# Fitting a nanobody to the helical face of HPr

A protein surface that mixes exposed hydrocarbon with polar groups poses a double problem: a binder has to cover the greasy side chains while replacing the hydrogen bonds that their polar neighbours make with water. The site here, on the phosphocarrier protein HPr from Bacillota, is such a surface, with leucines and a valine projecting from helices among serines and lysines.

The target sequence is: MVSQKVRVKNPSGLHLRPAGVLCSTALQFKCRVRFTFREATVNAKSVLSVLGACVKEGDEITFECEGEDEDQALATMVKAVEEGLGEEQKN

The starting nanobody is: QLQLVESGGGLVQAGGSLRLSCTASGSTYNMGWFRQGPGKEREFVAYIKSDGISAYYADSVKGRFTISRDNAKNTLYLQMNSLKSEDTAVYYCAAERPENQAELVWGKGTRVTVSS

A model of the two together, with the target as the first chain:
């Protein structure tokens, strides 16, 4: 199991669109892809679960990936969040 | 393939009520409602777990909207009370398939217009 913390910079957090991109990214991997936020563990492969976490701009989430492709999954998920999950960023 | 069909949209006066339905053609896991208002991006409204009990709402609809489901009929509901003009949108049903690697399934939407 590998894990990494990342900050969400999306202005409205993990609302419908970035939650969808996050979930679609996670579904590319065979391993278990989850994140923790406020002591809750969230299945990153379920957009409804991601929306239910209510992650906002500036919040930190911790990805946890466990399985055959865990290293690639973790790197890709963190990069996707850092790149803004399909939203324009002020970098 | 799993299909979702929404119904129950229409024109209603502010302060009024509507009940939306979404019928699924097969097995679903968690289900939810989303909406897209004129000139706005799609937003989360509410979702309910497969248990039919655990429900979650966007802040803008808490206390006014109630999500429910009847698993025997494969049907999701949204009871909308105390409607405001801000609730004008196309409302979409969404469902998780039982397989955790499947894409989320979306309905085509039903339009709700709230007039003053």
């Amino acid at each position: 199991m590998v894990s990494q913390k990342v900050r969400v910079k999306n202005p409205s957090g993990l609302h419908l669109r970035p939650a969808g991109v996050l979930c679609s990214t996670a579904l590319q991997f065979k391993c278990r892809v989850r994140f923790t936020f406020r002591e809750a563990t969230v299945n990153a492969k379920s957009v409804l679960s991601v929306l239910g976490a209510c992650v906002k701009e500036g919040d930190e989430i911790t990805f946890e990936c466990e399985g055959e492709d865990e290293d690639q999954a973790l790197a890709t998920m963190v990069k996707a969040v850092e790149e803004g999950l399909g939203e324009e960023q002020k970098n | 393939q799993l299909q979702l069909v929404e119904s129950g949209g229409g024109l209603v006066q502010a302060g009024g009520s509507l009940r939306l339905s979404c019928t699924a053609s097969g097995s679903t896991y968690n289900m939810g409602w989303f909406r897209q208002g004129p000139g706005k991006e799609r937003e989360f409204v509410a979702y309910i777990k497969s248990d039919g009990i655990s429900a979650y709402y966007a802040d803008s609809v808490k206390g006014r909207f109630t999500i429910s489901r009847d698993n025997a009929k494969n049907t999701l509901y949204l009871q909308m009370n105390s409607l405001k003009s801000e609730d004008t949108a196309v409302y979409y049903c969404a469902a998780e398939r039982p397989e955790n690697q499947a894409e989320l399934v979306w309905g085509k939407g039903t339009r709700v217009t709230v007039s003053s």

All structures and binding outcomes here come from prediction, and none has been measured. Residues are numbered sequentially along each chain, without an antibody numbering scheme.

In the starting model, the binder's F34 rests on target L16, L48 and L51. Around it, binder R42 and W106 meet L16, F44 meets L51, Y47 meets L48, and L104 meets V47. Binder E96 hydrogen-bonds to target S46, while binder E41 lies near the like charge of target E87. Each design is made from the best design so far and compared with it.

## The CDR3 and CDR2 loops

The first substitution, A102→P, changes a CDR3 alanine that only grazes target L27. Bearing it, the binder is predicted to bind with about the same strength. The proline ring settles against L27, but the closer contact brings no evident benefit, and alanine stays.

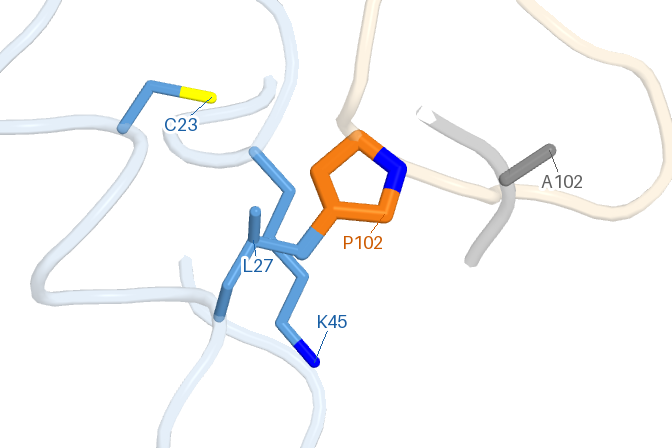
A102→P near target C23, L27 and K45, with the old binder laid onto the new pose, the old side chain gray, the new one orange and target residues blue. Dashes in these pictures mark polar contacts in a single prediction; the text goes by what most predictions agree on, which may be fewer bonds.

S50→W replaces a CDR2 serine that has no lasting contact with HPr. This variant is expected to bind on par with the starting design. Even the large indole finds no steady partner, presumably because the position lies too far from the target. Serine is retained.

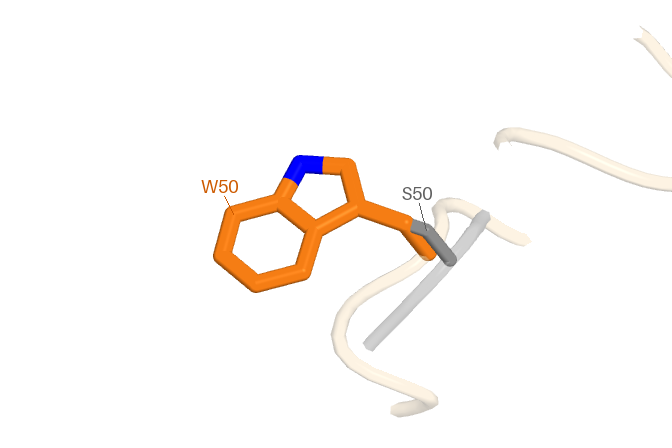
S50→W, with no target residue close enough to be drawn.

E96→R reverses the charge of the CDR3 glutamate that bonds to target S46 and leans on L48. With arginine in place, modelled binding is worse. The variant cannot be placed reliably on HPr, so there are no new contacts to interpret. A likely difficulty is that arginine is longer and cannot accept a hydrogen bond as a carboxylate does. Glutamate stays.

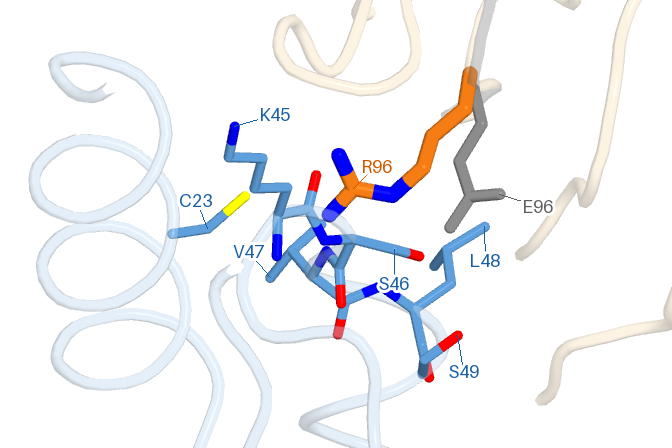
E96→R laid onto the earlier design's pose, near target K45, S46, V47, L48 and S49.

Further along CDR3, Q101→L replaces a glutamine that brushes target L27, F29, K30 and K45. Bearing this substitution, the binder is predicted to bind far more strongly. Leucine lies against target S46, and its backbone hydrogen-bonds to the backbone of V47. Elsewhere, binder N30 gains a hydrogen bond to S46 and contact with L48, and binder F44 reaches target C54.

Since the bond to V47 uses main-chain atoms, the side chain probably acts indirectly, seating the loop where those atoms can pair. L101 is carried forward in the new best design so far.

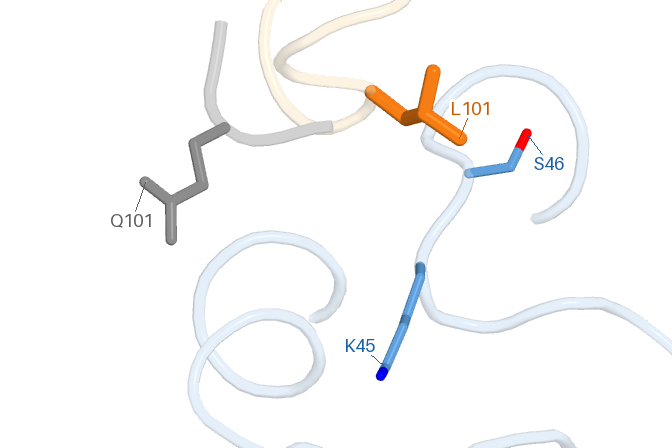
Q101→L beside target K45 and S46, with the old binder laid onto the new pose.

## CDR1 and the middle of CDR3

Y29→H changes a CDR1 tyrosine that makes no persistent contact with the target. The variant is expected to bind more strongly than the best design so far. Histidine makes no persistent contact either, so the contacts do not explain the gain. H29 is carried forward alongside L101.

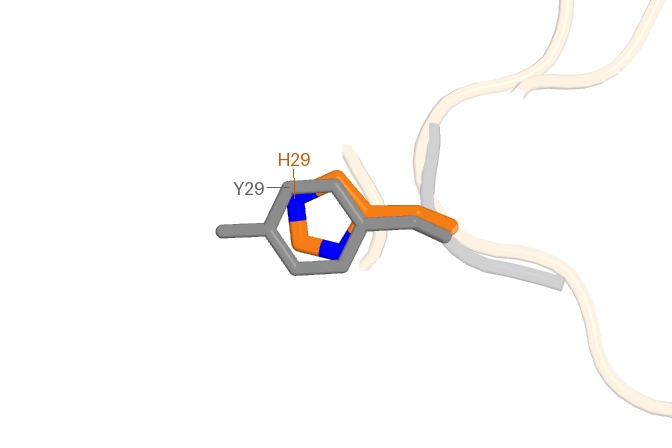
Y29→H, with no target residue near enough to be shown.

L101→Q restores the original glutamine in place of the leucine that sits on target S46 and pairs with the V47 backbone. With this reversion, computed binding is far worse. The pose shifts, and glutamine hydrogen-bonds to the backbone of target K30 and lies against K45. Binder N30 loses its hold on S46 and L48, while F44 trades target G52 for L51. The glutamine's hydrogen bond seems poor compensation for the arrangement it displaces, and leucine stays.

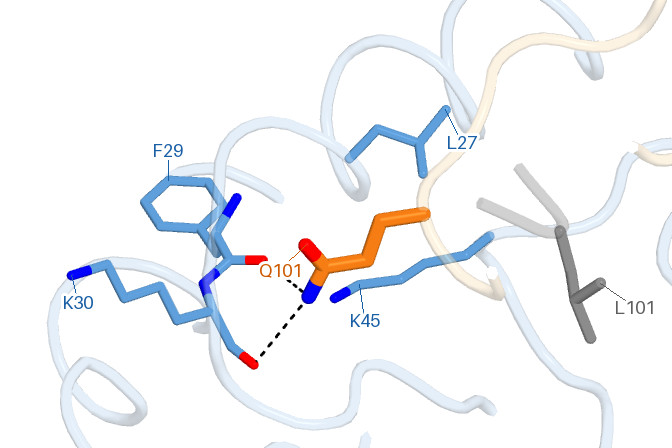
L101→Q near target L27, F29, K30 and K45, with the old binder laid onto the new pose.

L101→G removes the side chain that covers target S46, leaving the main-chain atoms that pair with V47. Bearing glycine, the binder is predicted to bind far less strongly, and no dependable pose emerges. Having the right backbone atoms is apparently insufficient: without a side chain, the loop probably loses packing and becomes more flexible. The substitution is dropped.

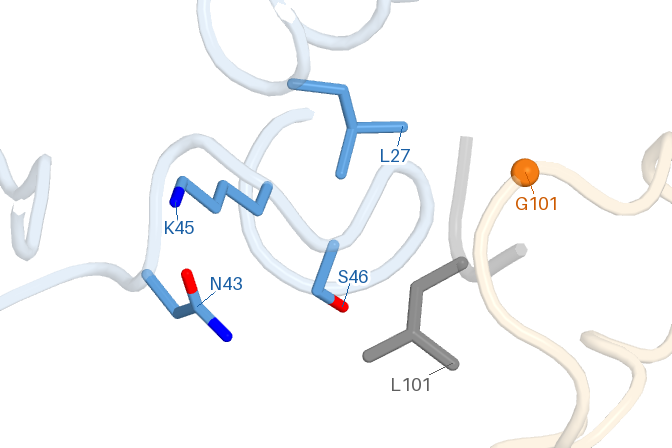
L101→G laid onto the earlier design's pose, near target L27, N43, K45 and S46.

## CDR3 around target S46 and the neighbouring helix

E96→D shortens the binder's glutamate by one methylene. In the best design so far, E96 nestles against target S46, V47 and L48, hydrogen-bonding to S46 and to the backbones of the other two. The aspartate variant is expected to bind more weakly. D96 only skims S46 and L48. Binder N30 loses both of those partners and A102 leaves target C23, although F44 gains L51. The charge is unchanged, which suggests that reach matters here, and E96 is kept.

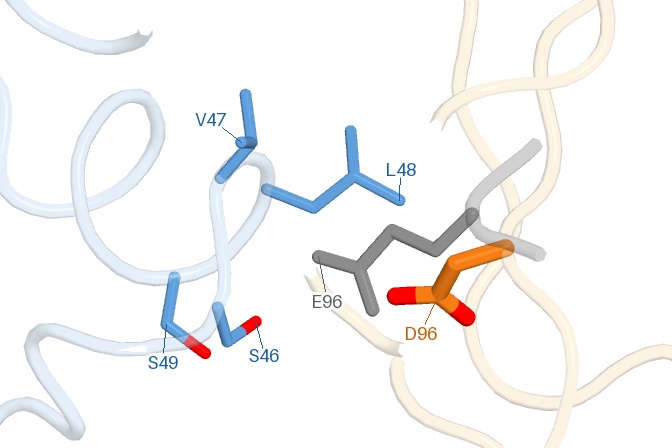
E96→D beside target S46, V47, L48 and S49.

E103→D makes the same shortening at a binder glutamate that has only glancing contact with target V47. With aspartate in place, predicted binding is worse. D103 has no steady target partner, and binder E96 loses its packing against S46. E103 may help hold the loop in shape, though its own slight contact explains little. It is retained.

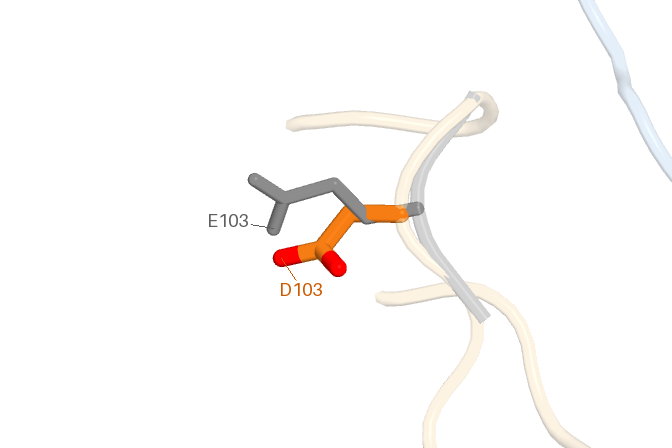
E103→D, with no target residue close enough to appear.

A102→I enlarges the binder alanine, which now rests on target C23. Bearing isoleucine, the binder is computed to bind far less strongly. The new side chain touches more of the helix, spanning C23, S24 and L27, but binder R42 loses target L16 and E96 no longer packs against S46. The branched bulk may prop the binder away from more valuable contacts. The more compact proline was tolerated, albeit in the starting design. Alanine stays.

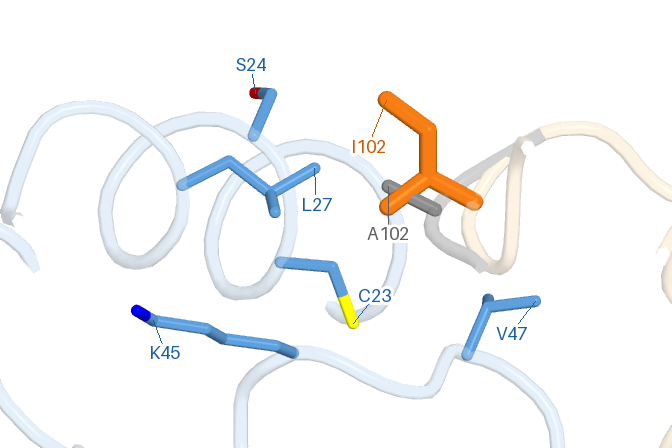
A102→I among target C23, S24, L27, K45 and V47.

L101→E puts a carboxylate where the binder's leucine meets target S46 and the V47 backbone. This variant is expected to bind much more weakly than the best design so far. Glutamate makes only faint contact with target L27, R32 and K45, forming no salt bridge with either basic residue. Binder N30 again loses S46 and L48, and F44 exchanges C54 for L51. The charged group probably prefers water to leucine's seat, and it is not adopted.

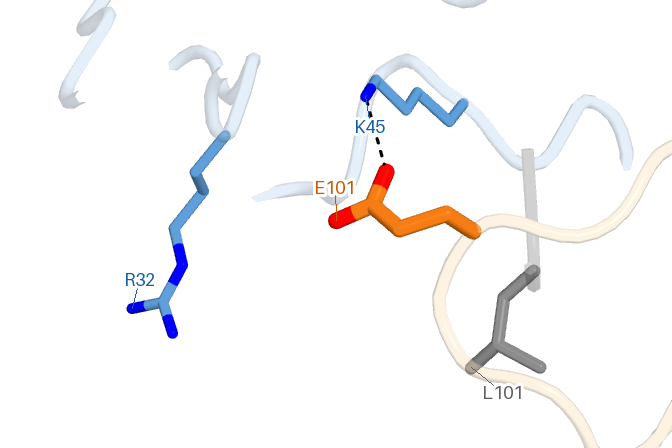
L101→E near target R32 and K45, with the old binder laid onto the new pose.

L101→Y offers an aromatic ring at that same seat over target S46 and V47. With tyrosine in place, modelled binding is far worse. The residue lies against target K45 instead, and the backbone bond to V47 is gone. Binder A102 loses C23, and a new salt bridge between binder E41 and target R17 does not make up the difference. The ring's shape or its polar tip may steer the loop elsewhere. Leucine remains.

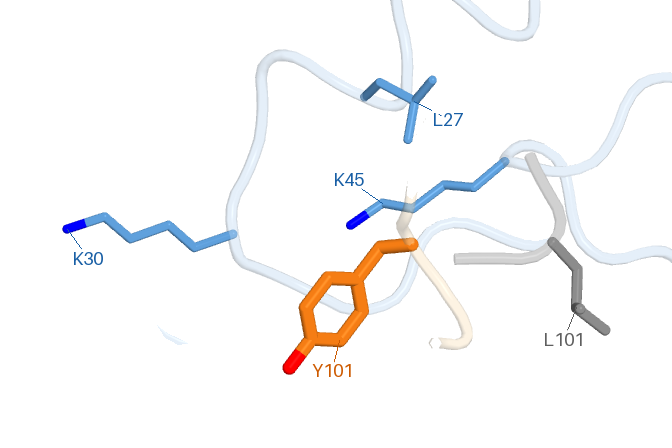
L101→Y near target L27, K30 and K45, with the old binder laid onto the new pose.

## The residues surrounding target L48

N30→T alters the CDR1 asparagine that hydrogen-bonds to target S46 and touches L48. Bearing threonine, the binder is predicted to bind far less strongly. T30 keeps the L48 contact but lacks the hydrogen bond. Binder Y47 also loses its bond to target S49, and L101 its packing on S46. Threonine's hydroxyl sits closer to the backbone than asparagine's amide and probably cannot bridge the gap. N30 stays.

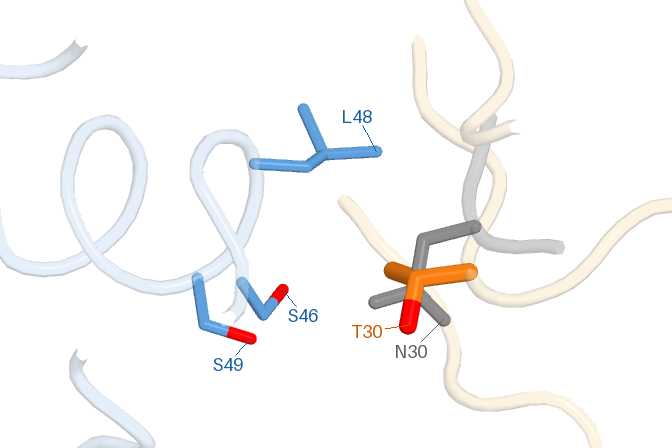
N30→T beside target S46, L48 and S49.

E96→R comes up again, now in a binder whose glutamate bonds to the backbones of target V47 and L48 as well as to S46. The variant is expected to bind far more weakly, and once more it has no trustworthy placement. Backbone NH groups need an acceptor, so arginine's bulky group of donors is probably a poor match. Glutamate is retained.

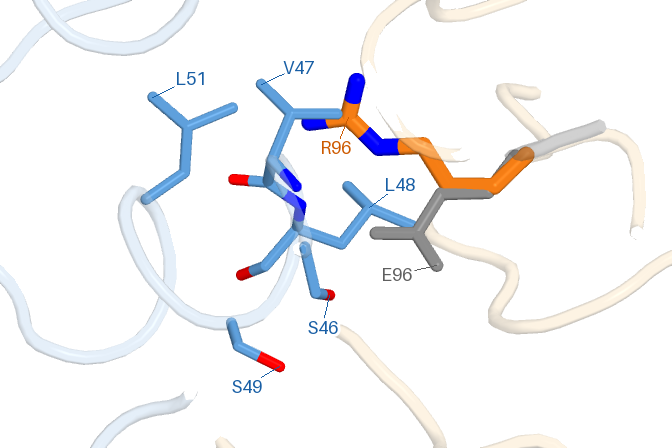
E96→R laid onto the earlier design's pose, near target S46, V47, L48, S49 and L51.

Y47→T trims a binder tyrosine at the start of CDR2 that covers target L48, S49 and G52 and hydrogen-bonds to S49. With threonine in place, predicted binding is better. T47 itself only grazes L48 and G52, but binder N30 takes over the bond to S49, F44 gains L51, and Y56 reaches G52. Binder R42 gives up L16. Removing the ring plausibly lets the neighbours settle against the helix. T47 joins H29 and L101 in the best design so far.

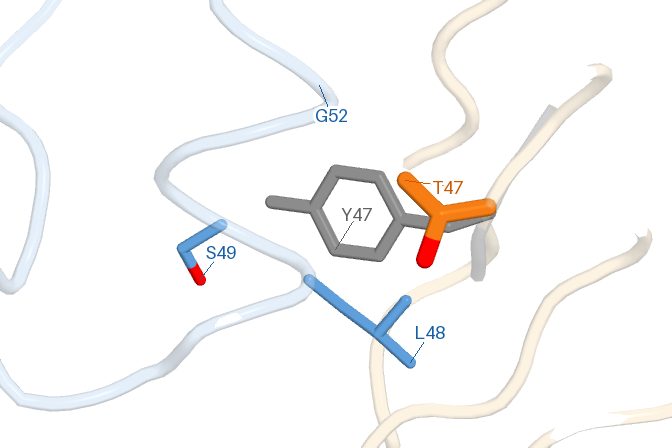
Y47→T facing target L48, S49 and G52.

E96→L substitutes hydrocarbon for the carboxylate that bonds to target S46 and the V47 and L48 backbones. Bearing leucine here, the binder is computed to bind far less strongly, and its position on HPr becomes uncertain. Although V47 and L48 have greasy side chains, position 96 faces their backbone NH groups, which leucine would presumably leave without a partner. E96 stays.

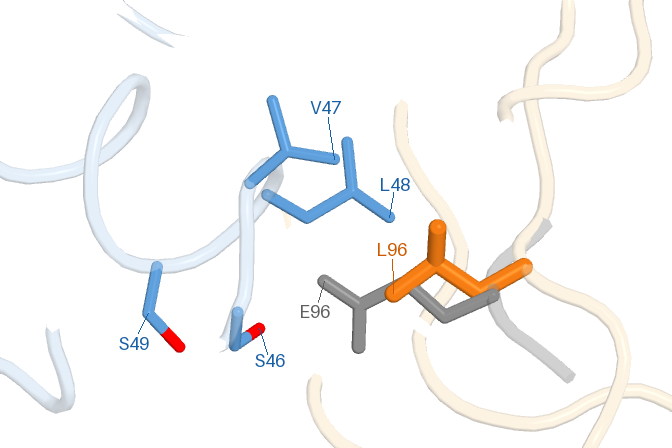
E96→L laid onto the earlier design's pose, beside target S46, V47, L48 and S49.

L101→W places an indole where the binder's leucine lies on target S46 and pairs with the V47 backbone. The variant is expected to bind on par with the best design so far. Tryptophan preserves both interactions, although binder A102 loses a main-chain hydrogen bond that it now makes to the backbone of target K45.

Size alone is therefore unlikely to explain the tyrosine result. The indole may supply a suitable nonpolar face without a projecting hydroxyl, though the two rings were tried with different residues at binder position 47. Leucine is kept.

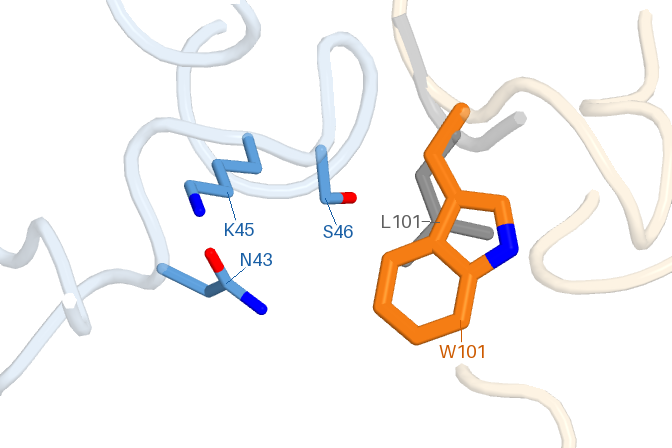
L101→W near target N43, K45 and S46.

T47→V swaps a hydroxyl for a methyl on the binder threonine that lightly touches target L48 and G52. With valine in place, modelled binding is worse. It sits more firmly against L48, yet the backbone bond between binder A102 and target K45 disappears. Because the two side chains are so alike in shape, the hydroxyl may suit this spot better, or the closer packing may nudge the binder out of register. Threonine stays.

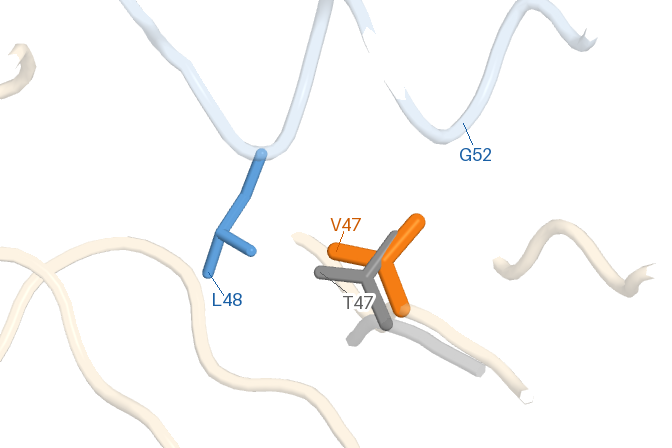
T47→V beside target L48 and G52.

## The interface as a whole

The best design overall carries Y29→H + Y47→T + Q101→L. It is predicted to bind far better than the starting nanobody, and its interface is modelled with confidence.

Its sequence is: QLQLVESGGGLVQAGGSLRLSCTASGSTHNMGWFRQGPGKEREFVATIKSDGISAYYADSVKGRFTISRDNAKNTLYLQMNSLKSEDTAVYYCAAERPENLAELVWGKGTRVTVSS

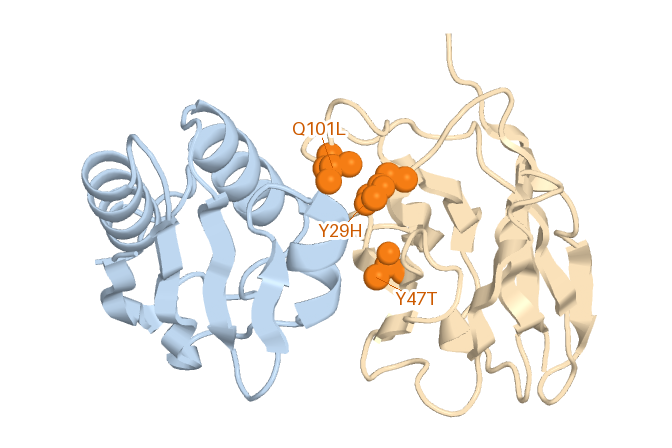
The final complex, with the target pale blue, the binder pale orange and the side chains that differ from the start shown as orange spheres.

The predictions favor a binder that satisfies the polar groups from target K45 to S49 while covering the surrounding hydrocarbon. At binder position 96 they favor glutamate, which reaches S46 and the backbones of V47 and L48. At position 30 they favor asparagine, which bonds to S46 and S49. Position 101 does best with leucine or tryptophan, lying on S46 with its backbone paired to V47. A compact alanine at 102 fits against C23 and L27 and pairs with the K45 backbone.

The nonpolar cover comes from binder F34, F44, Y56, L104 and W106, spread over target L16, V47, L48, L51 and G52. None of these was varied, so their importance is inferred from contacts alone. Binder T47, H29 and E103 are preferred over the alternatives tried, despite having little or no direct contact.

The models argue against shortening, neutralizing or reversing the charged side chain at 96, and against glycine, glutamine, glutamate or tyrosine at 101. They also disfavor threonine at 30, aspartate at 103, isoleucine at 102, and tyrosine or valine at 47. On this surface, extra contact at one residue tends to be a poor trade in the predictions when it disturbs the interactions around target S46.